Sequence variants of a minibinder against a Cytophagales response regulator

The target is a response regulator from Cytophagales: MARRYRIIITDDDDDDRLLFKSVFDSSGMDCDVSFAGDGVELLDFLENARHLPALIFLDLNMPRMDGFATLDELRSNPAFRSIPVIIFTTSSLPEHITRCYQLGANSYLIKPSGYQQLTTLIHQIRTFWFDTARLPSRT

The starting binder is: PTAEEIHQRAIREAIRRIRELFDGGADADDLLTLLFAFYFLAPQVIELTTDPDVREFFEEKKAEVEELFAEVERRAQ

The predicted pose of the binder on its target:
């Protein structure tokens, strides 16, 4: 069955991307997860994509183009401005949270500090896409 | 302002806006994706906060997000 939902995870940390991929791949689920290492790579992916993602997870600390600049660019482009963006980062600084919402982030999540907690969150995200967010799209 | 206060404003405004879009007939897939963006915010704050007033606020908002999710699903059926 062709996948109907696409998620892009933008994060420069190889360990985080490998964990996300491992959890999604090991499930055998049909959710399509793609990865970008920074904002430049994300924007290039979006400009070349045949189908836009339903959701973007976006880290703040990235080389070349950080998450603030990336979010600003996403919201400035009419082609991408409606894509929901969840900031997913280790930073809990109120200044960062305020800036992201001002730039148009839909939500701001702090990355869990432990491997198990991160695995649990990723499984909850995956389950949500299969149990709830996918059902309405069939109607 | 604290991180918790910023999140309180963000989720309150998000629920208000999603309800406006829902009443205005917005597409169910768009509404559910927006609700998804906030679905995990309340549980994260509830787990991390030490302030019982903040916990109570986000417990209430979690319930509101879940209710709105169910309403959107019902309209899509």
């Amino acid at each position: 069955m062709a996948r109907r939902y696409r998620i892009i995870i933008t994060d420069d940390d190889d360990d985080d991307r490998l964990l996300f991929k491992s959890v999604f791949d090991s499930s055998g689920m049909d959710c399509d997860v793609s990865f970008a290492g920074d904002g430049v790579e994300l924007l290039d992916f979006l400009e070349n994509a045949r189908h836009l993602p339903a959701l973007i997870f976006l880290d703040l600390n990235m080389p070349r183009m950080d998450g603030f600049a990336t979010l600003d660019e996403l919201r400035s482009n009419p082609a991408f401005r409606s894509i929901p963006v969840i900031i997913f980062t280790t930073s809990s600084l109120p200044e960062h949270i305020t800036r992201c919402y001002q730039l148009g982030a839909n939500s701001y999540l702090i990355k869990p500090s432990g491997y198990q907690q991160l695995t649990t969150l990723i499984h909850q995200i995956r389950t949500f896409w299969f149990d709830t967010a996918r059902l309405p799209s069939r109607t | 302002p604290t991180a918790e206060e910023i999140h309180q404003r963000a989720i309150r405004e998000a629920i208000r806006r999603i309800r406006e879009l829902f009443d205005g007939g917005a597409d169910a897939d768009d509404l559910l994706t927006l609700l998804f963006a906030f679905y995990f915010l309340a549980p994260q704050v509830i787990e991390l906060t030490t302030d019982p007033d903040v916990r109570e606020f986000f417990e209430e908002k979690k319930a509101e997000v879940e209710e709105l999710f169910a309403e959107v699903e019902r309209r899509a059926q």

All structures and binding effects here are predictions from evaluating computer-modelled interfaces, not measurements.

Round 1 is H7R/A10L, which is predicted to make for a far worse binder. In the starting binder, His7 on helix 1 rests against target Ile97 and Tyr108, and Ala10 against target Tyr101. The variant has no reliable bound model. Longer side chains may crowd this patch, though either swap could be responsible.

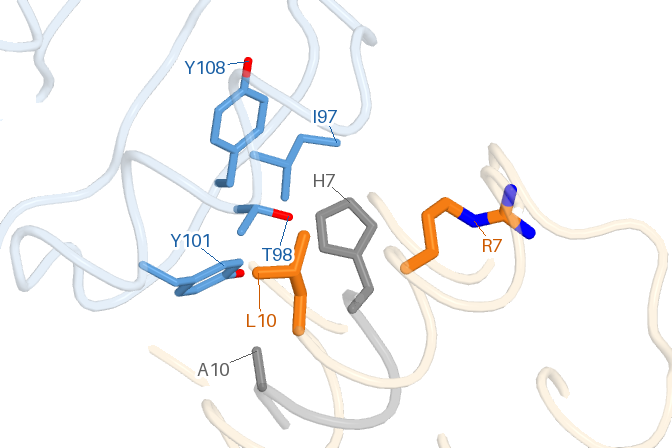
H7R/A10L overlaid on the earlier pose, with old side chains gray, new ones orange, and target Ile97, Thr98, Tyr101 and Tyr108 blue. Dashes in these pictures mark polar contacts in a single prediction; a bond that most other predictions lack is treated as absent in the text.

In round 2, the I6M/A76L variant is predicted to bind far more weakly than the parent sequence. Binder Ile6 nestles among target Pro94, Ile97, Thr98 and Tyr101, while Ala76 on binder helix 3 only grazes target Pro136. No convincing complex emerges, perhaps because flexible methionine fits less well than branched isoleucine.

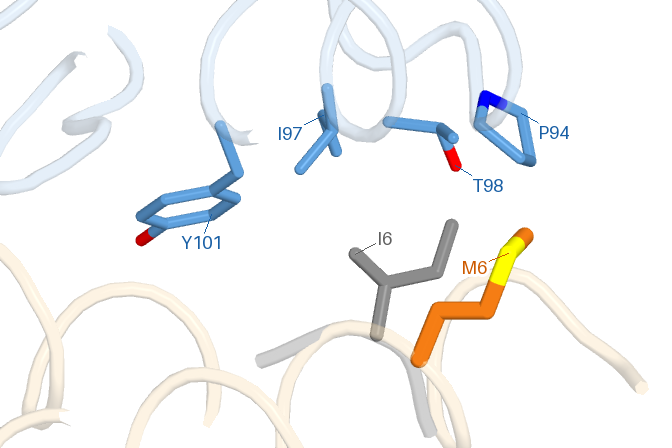
I6M overlaid on the earlier pose, with target Pro94, Ile97, Thr98 and Tyr101.

If you make D29S/F69I, as in round 3, predicted binding drops sharply. Asp29 on binder helix 2 lightly brushes target Tyr5 and Pro136, and Phe69 on helix 3 lies against target Phe128 and Thr132. Losing the contact between aromatic rings is a plausible cause, but the variant's placement is too uncertain to tell.

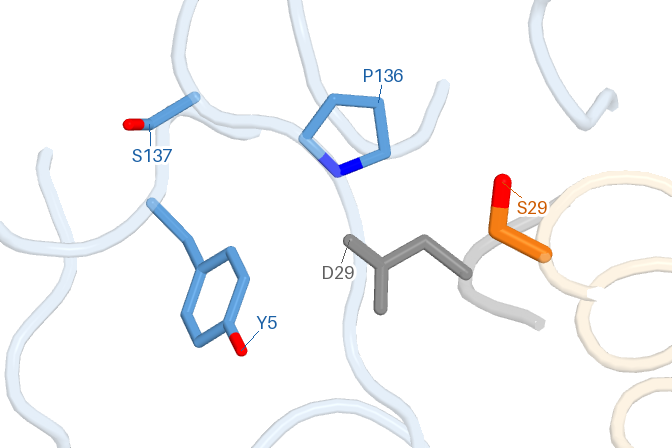
D29S with target Tyr5, Pro136 and Ser137.

Round 4 brings P1L/A37N, which in silico should lower affinity greatly. The binder's terminal Pro1 hardly reaches target Pro94, whereas its Ala37 on helix 2 sits against target Ile86 and makes a backbone hydrogen bond to target Ser107. The variant finds no dependable binding mode. Such a close approach to the target's strands may leave little room for asparagine.

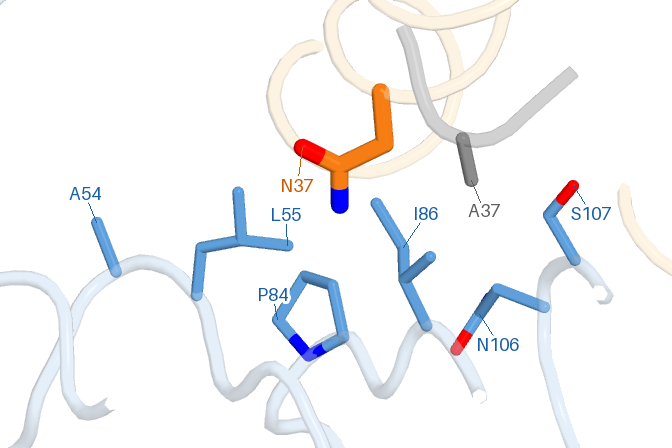
A37N with target Leu55, Pro84, Ile86, Asn106 and Ser107.

What is modelled in round 5 is F69R/E71A, and it appears to impair binding severely, leaving the bound arrangement unresolved. Glu71 on binder helix 3 has no consistent target contact, so suspicion falls on position 69, where a charged arginine replaces the ring that met target Phe128 and Thr132.

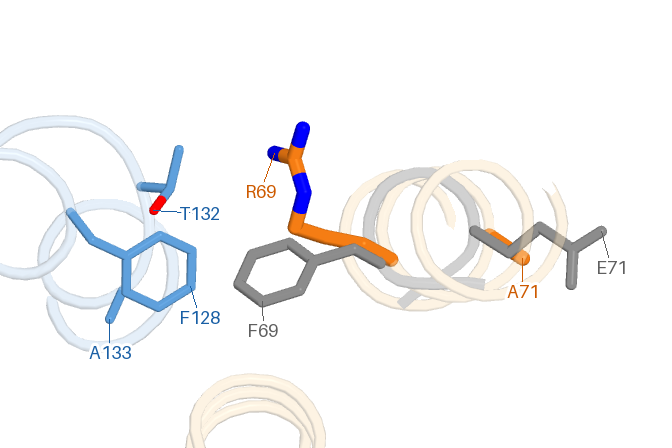
F69R/E71A overlaid on the earlier pose, with target Phe128, Thr132 and Ala133.

Round 6, A37L/Q77L, makes for a far worse predicted binder, with no trustworthy docked structure. The binder's terminal Gln77 has no lasting hold on the target, while its Ala37 lies on target Ile86. Both a polar and a hydrophobic replacement for Ala37 have now accompanied large losses, suggesting that size is the problem.

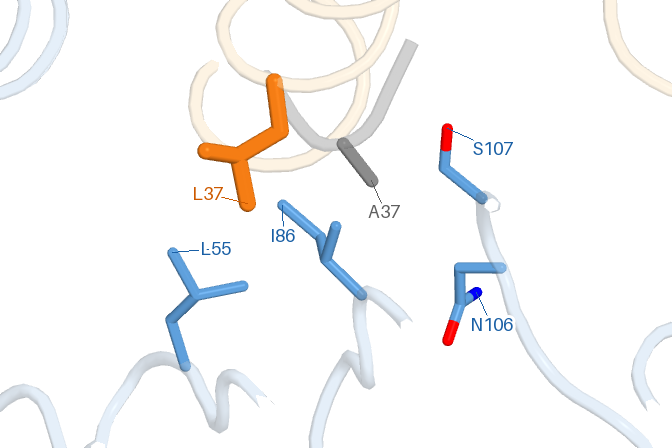
A37L overlaid on the earlier pose, with target Leu55, Ile86, Asn106 and Ser107.

Versus the parent sequence, round 7's H7Y/F40L is expected to be much the weaker binder. Before the swaps, binder His7 touches target Ile97 and Tyr108, and Phe40 on binder helix 2 spans target Leu109, Leu121, Gln124, Ile125 and Phe128. One side chain grows and the other shrinks, and without a credible complex the contacts cannot say which matters.

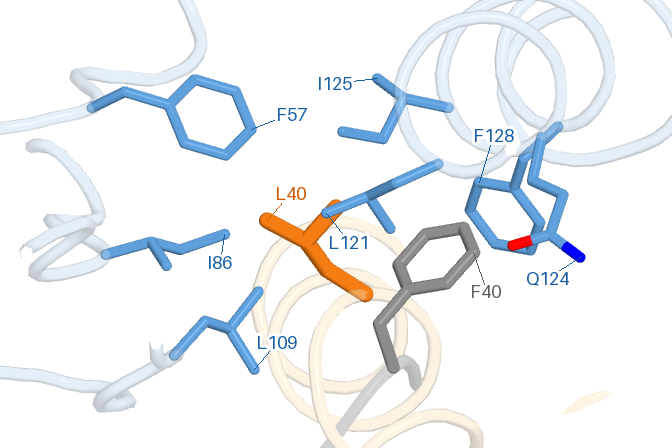
F40L overlaid on the earlier pose, with target Leu109, Leu121, Gln124, Ile125 and Phe128.

Make D30Y/F40L, as in round 8, and predicted binding goes up by a large margin. Asp30 on binder helix 2 has no regular partner, but Tyr30 hydrogen-bonds to the backbone of target Ser82 and leans on target Pro84. Binder Leu40 keeps only target Leu109 and Leu121 from the phenylalanine's contacts. Elsewhere, binder Asp29 gains a salt bridge to target Arg4, binder Leu32 reaches target Trp129, and binder Thr33 shifts from target Pro84 to Tyr5.

Helix 2 seems to settle differently, though neither swap is tested alone. Since F40L is also in round 7, its partner swap evidently matters. D30Y/F40L becomes the parent sequence.

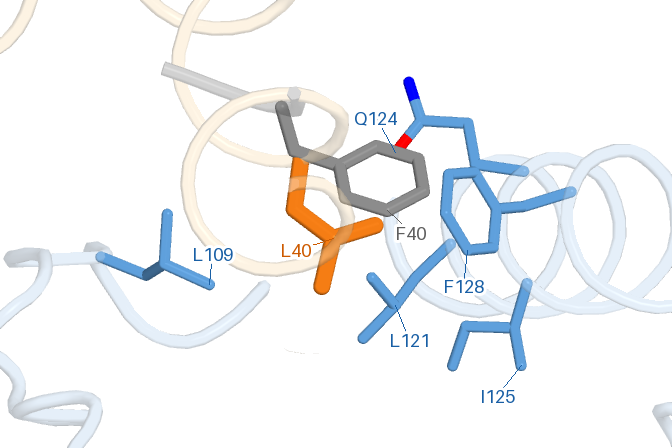
F40L with target Leu109, Leu121, Gln124, Ile125 and Phe128.

In silico, round 9's T33M/F69D should lower affinity steeply. Binder Met33 extends beyond threonine's contact with target Tyr5 to reach Met29, Ala54, Leu55, Pro84 and Trp129. Binder Asp69 forms a salt bridge with target Arg134 but gives up phenylalanine's packing against target Phe128, Asp131 and Thr132. A likely reading is that the ion pair cannot replace that packing, although methionine may carry its own cost.

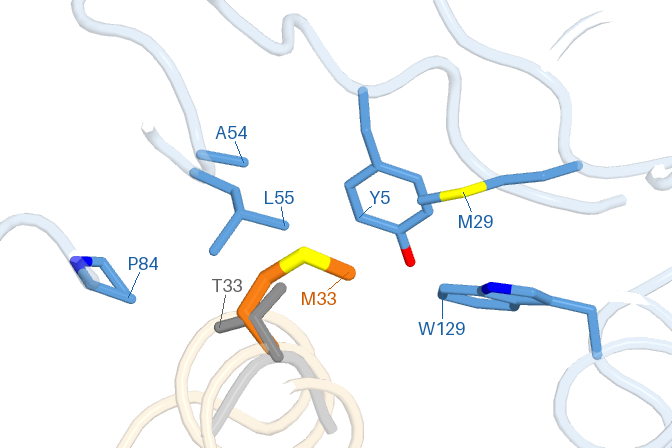
T33M with target Tyr5, Met29, Ala54, Leu55, Pro84 and Trp129.

Round 10 models F38Q/P43V, which appears to enhance binding. Both sites are on binder helix 2. Where Phe38 simply rests on target Asn106, Gln38 hydrogen-bonds to that residue's backbone. Val43 touches target Gln124 as proline does, but restores a backbone NH that may steady the helix. Binder His7 also regains target Tyr108, a contact lost in round 8, and binder Thr33 moves from target Tyr5 to Leu55 and Pro84. Either swap could explain the gain, and both join the parent sequence.

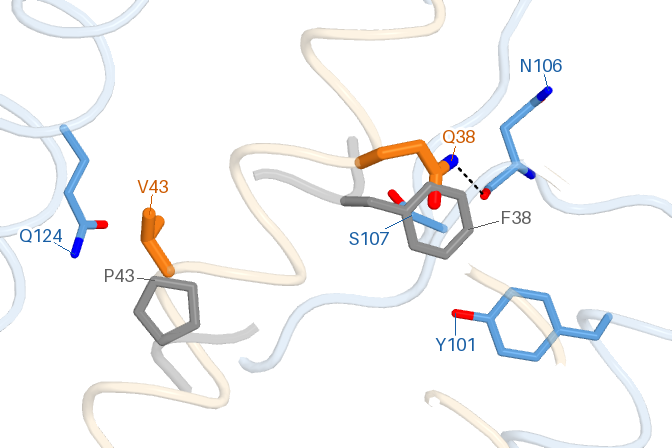
F38Q/P43V with target Tyr101, Asn106, Ser107 and Gln124.

Round 11 is D27Q/T33L, which makes for an essentially unchanged binder in the prediction. Binder loop position 27 has no stable contact with either side chain. Binder Leu33 keeps target Leu55 and trades Pro84 for Tyr5, Ala54 and Trp129. The wider hydrophobic contact brings no net benefit, so the parent sequence stays.

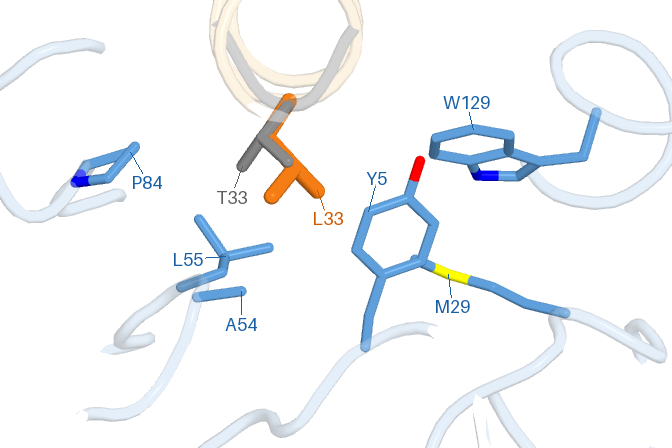
T33L with target Tyr5, Ala54, Leu55, Pro84 and Trp129.

The L35Y/V43T variant of round 12 is predicted to be a weaker binder than the parent sequence. Leu35 on binder helix 2 meets target Phe128, whereas Tyr35 finds no steady partner, and binder Thr43 only skims target Gln124. Binder Phe36 also loses target Phe24, and binder Glu66 and Phe69 lose target Thr132. New contacts appear elsewhere, but these more polar side chains seem to loosen the fit overall, and neither is kept.

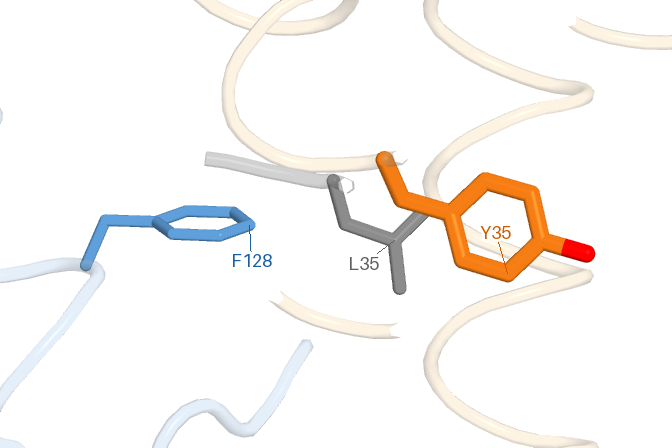
L35Y with target Phe128.

If you make I6V/E66N, as round 13 does, predicted binding stays about where it is. The shorter binder Val6 holds target Ile97 and Tyr101 while releasing Pro94 and Thr98. On binder helix 3, Asn66 exchanges glutamate's contact with target Thr132 for a faint one with Arg134. The lost contacts look dispensable, and the parent sequence is retained.

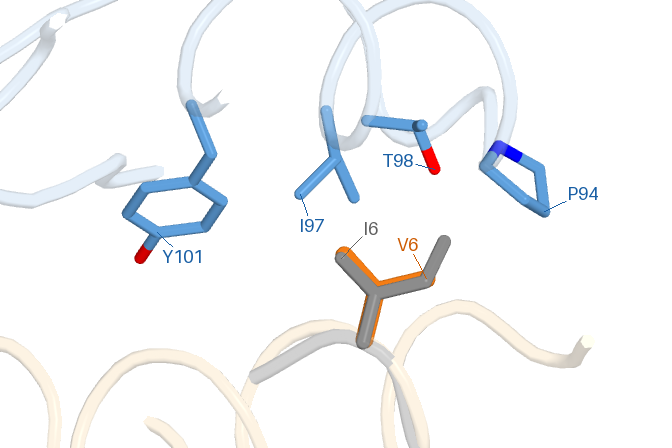
I6V with target Pro94, Ile97, Thr98 and Tyr101.

Round 14 tries Y30W/F36L, which in silico should hardly alter affinity. Binder Trp30 preserves the hydrogen bond to the target's Ser82 backbone and the contact with its Pro84. Binder Leu36 keeps target Ile125, Phe128 and Trp129 but falls short of Phe24, Met29 and Leu55. Binder Leu40 picks up target Leu121 and Ile125, which may compensate. The swaps are not carried forward.

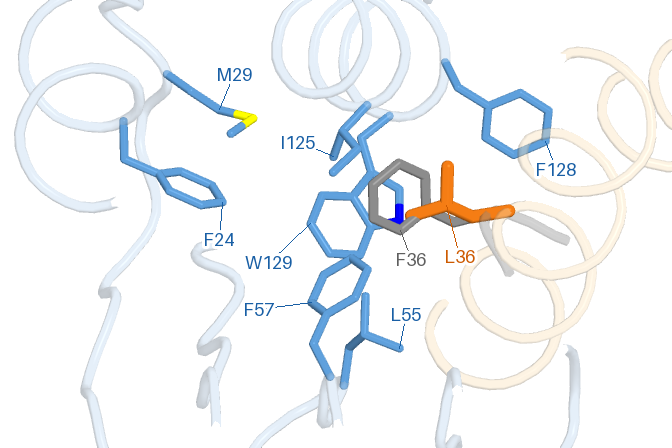
F36L with target Phe24, Met29, Leu55, Ile125, Phe128 and Trp129.

Modelled in round 15 is E66S/F69M, and it appears to leave binding about the same. Binder Ser66 touches target Pro136 instead of Thr132, and binder Met69 retains target Phe128 and Thr132 while losing Ala133. Methionine may supply a nonpolar reach that isoleucine, arginine and aspartate lack, though those come with other partner swaps and earlier parents. The parent sequence stands.

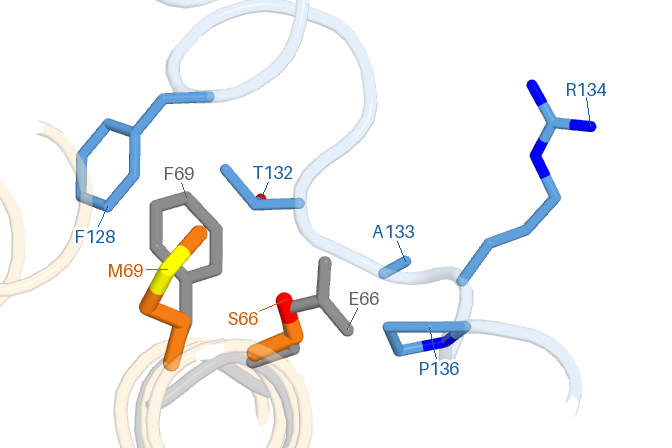
E66S/F69M with target Phe128, Thr132, Ala133, Arg134 and Pro136.

Y30N/V43A, in round 16, makes for a binder predicted to be roughly as good as the parent sequence, which remains in place. Binder Ala43 still meets target Gln124, but binder Asn30 makes only glancing contact with target Ser82 and Pro84. That cautions against crediting round 8's gain to the tyrosine's hydrogen bond alone. Removing aspartate's charge could matter too, since tyrosine, tryptophan and asparagine are all neutral.

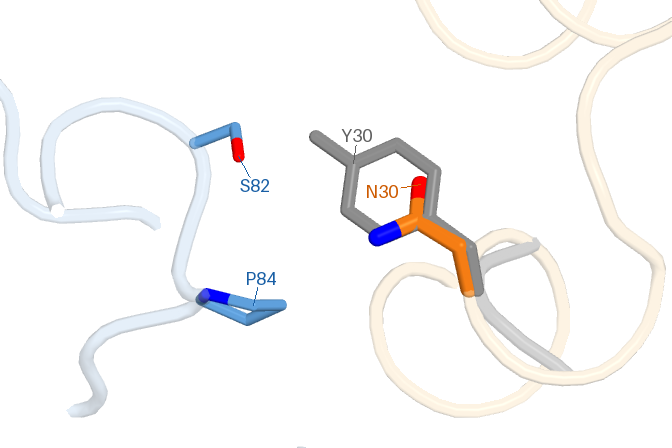
Y30N with target Ser82 and Pro84.

Round 17's D29E/T33I variant is computed to bind about as well as the parent sequence. Binder Glu29 stays against target Arg3 and Tyr5 but lacks the salt bridge and hydrogen bond, respectively, that Asp29 makes with them. Binder Ile33 adds target Tyr5, Ala54 and Trp129 to Leu55 and Pro84. The effects may cancel or both be small, and neither swap is adopted.

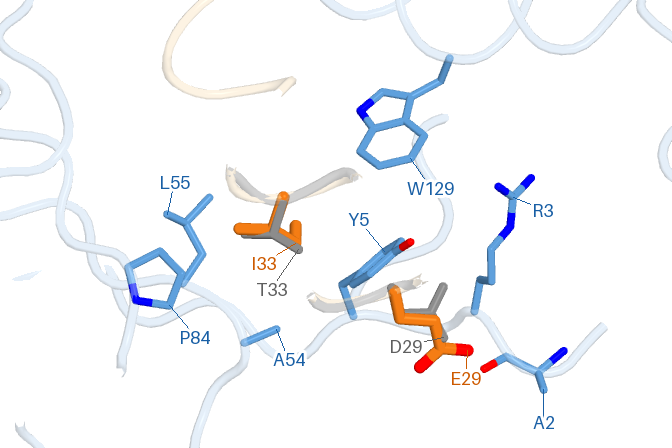
D29E/T33I with target Arg3, Tyr5, Ala54, Leu55, Pro84 and Trp129.

The best design overall is round 10's, which carries D30Y/F38Q/F40L/P43V, has a confidently modelled interface and is predicted to bind far better than the start: PTAEEIHQRAIREAIRRIRELFDGGADADYLLTLLFAQYLLAVQVIELTTDPDVREFFEEKKAEVEELFAEVERRAQ

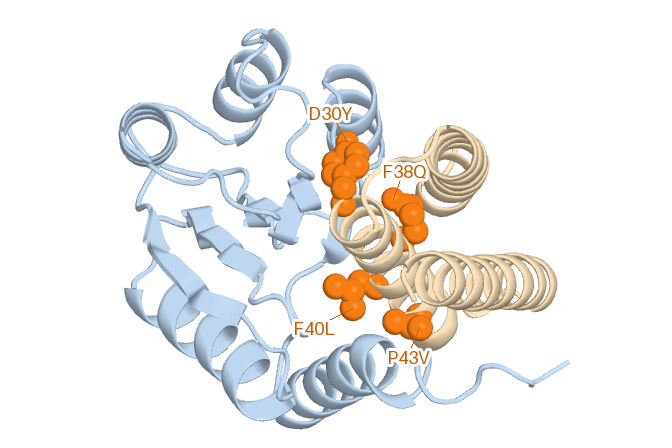
The whole final complex, with the target pale blue, the binder pale orange and side chains that differ from the start as orange spheres.

The predictions favor a binder whose helix 2 lays nonpolar side chains across the target's hydrophobic face. Binder Leu32, Leu35, Phe36 and Tyr39 gather around target Phe128 and Trp129, and binder Leu40 covers target Leu109. Leucine also appears acceptable at position 36. Along the target's strands and loops, the favored binder has a small Ala37 beside Ser107, plus Gln38 and Gln44 hydrogen-bonding to the backbone of target Asn106 and Ile110. Binder position 30 does well with an uncharged residue, and position 43 with valine or alanine.

On the flanking binder helices, the models favor isoleucine or valine at position 6, with His7 and Ala10, around target Ile97 and Tyr101, and phenylalanine or methionine at position 69 against target Phe128. Because every swap comes paired, the things to avoid are inferences: enlarging Ala37, putting a charge or isoleucine at 69, adding bulk at 7 or 10, and introducing polar groups at 35 and 43 together. A larger hydrophobic residue at binder position 33 adds contacts, but no variant carrying one improves predicted binding.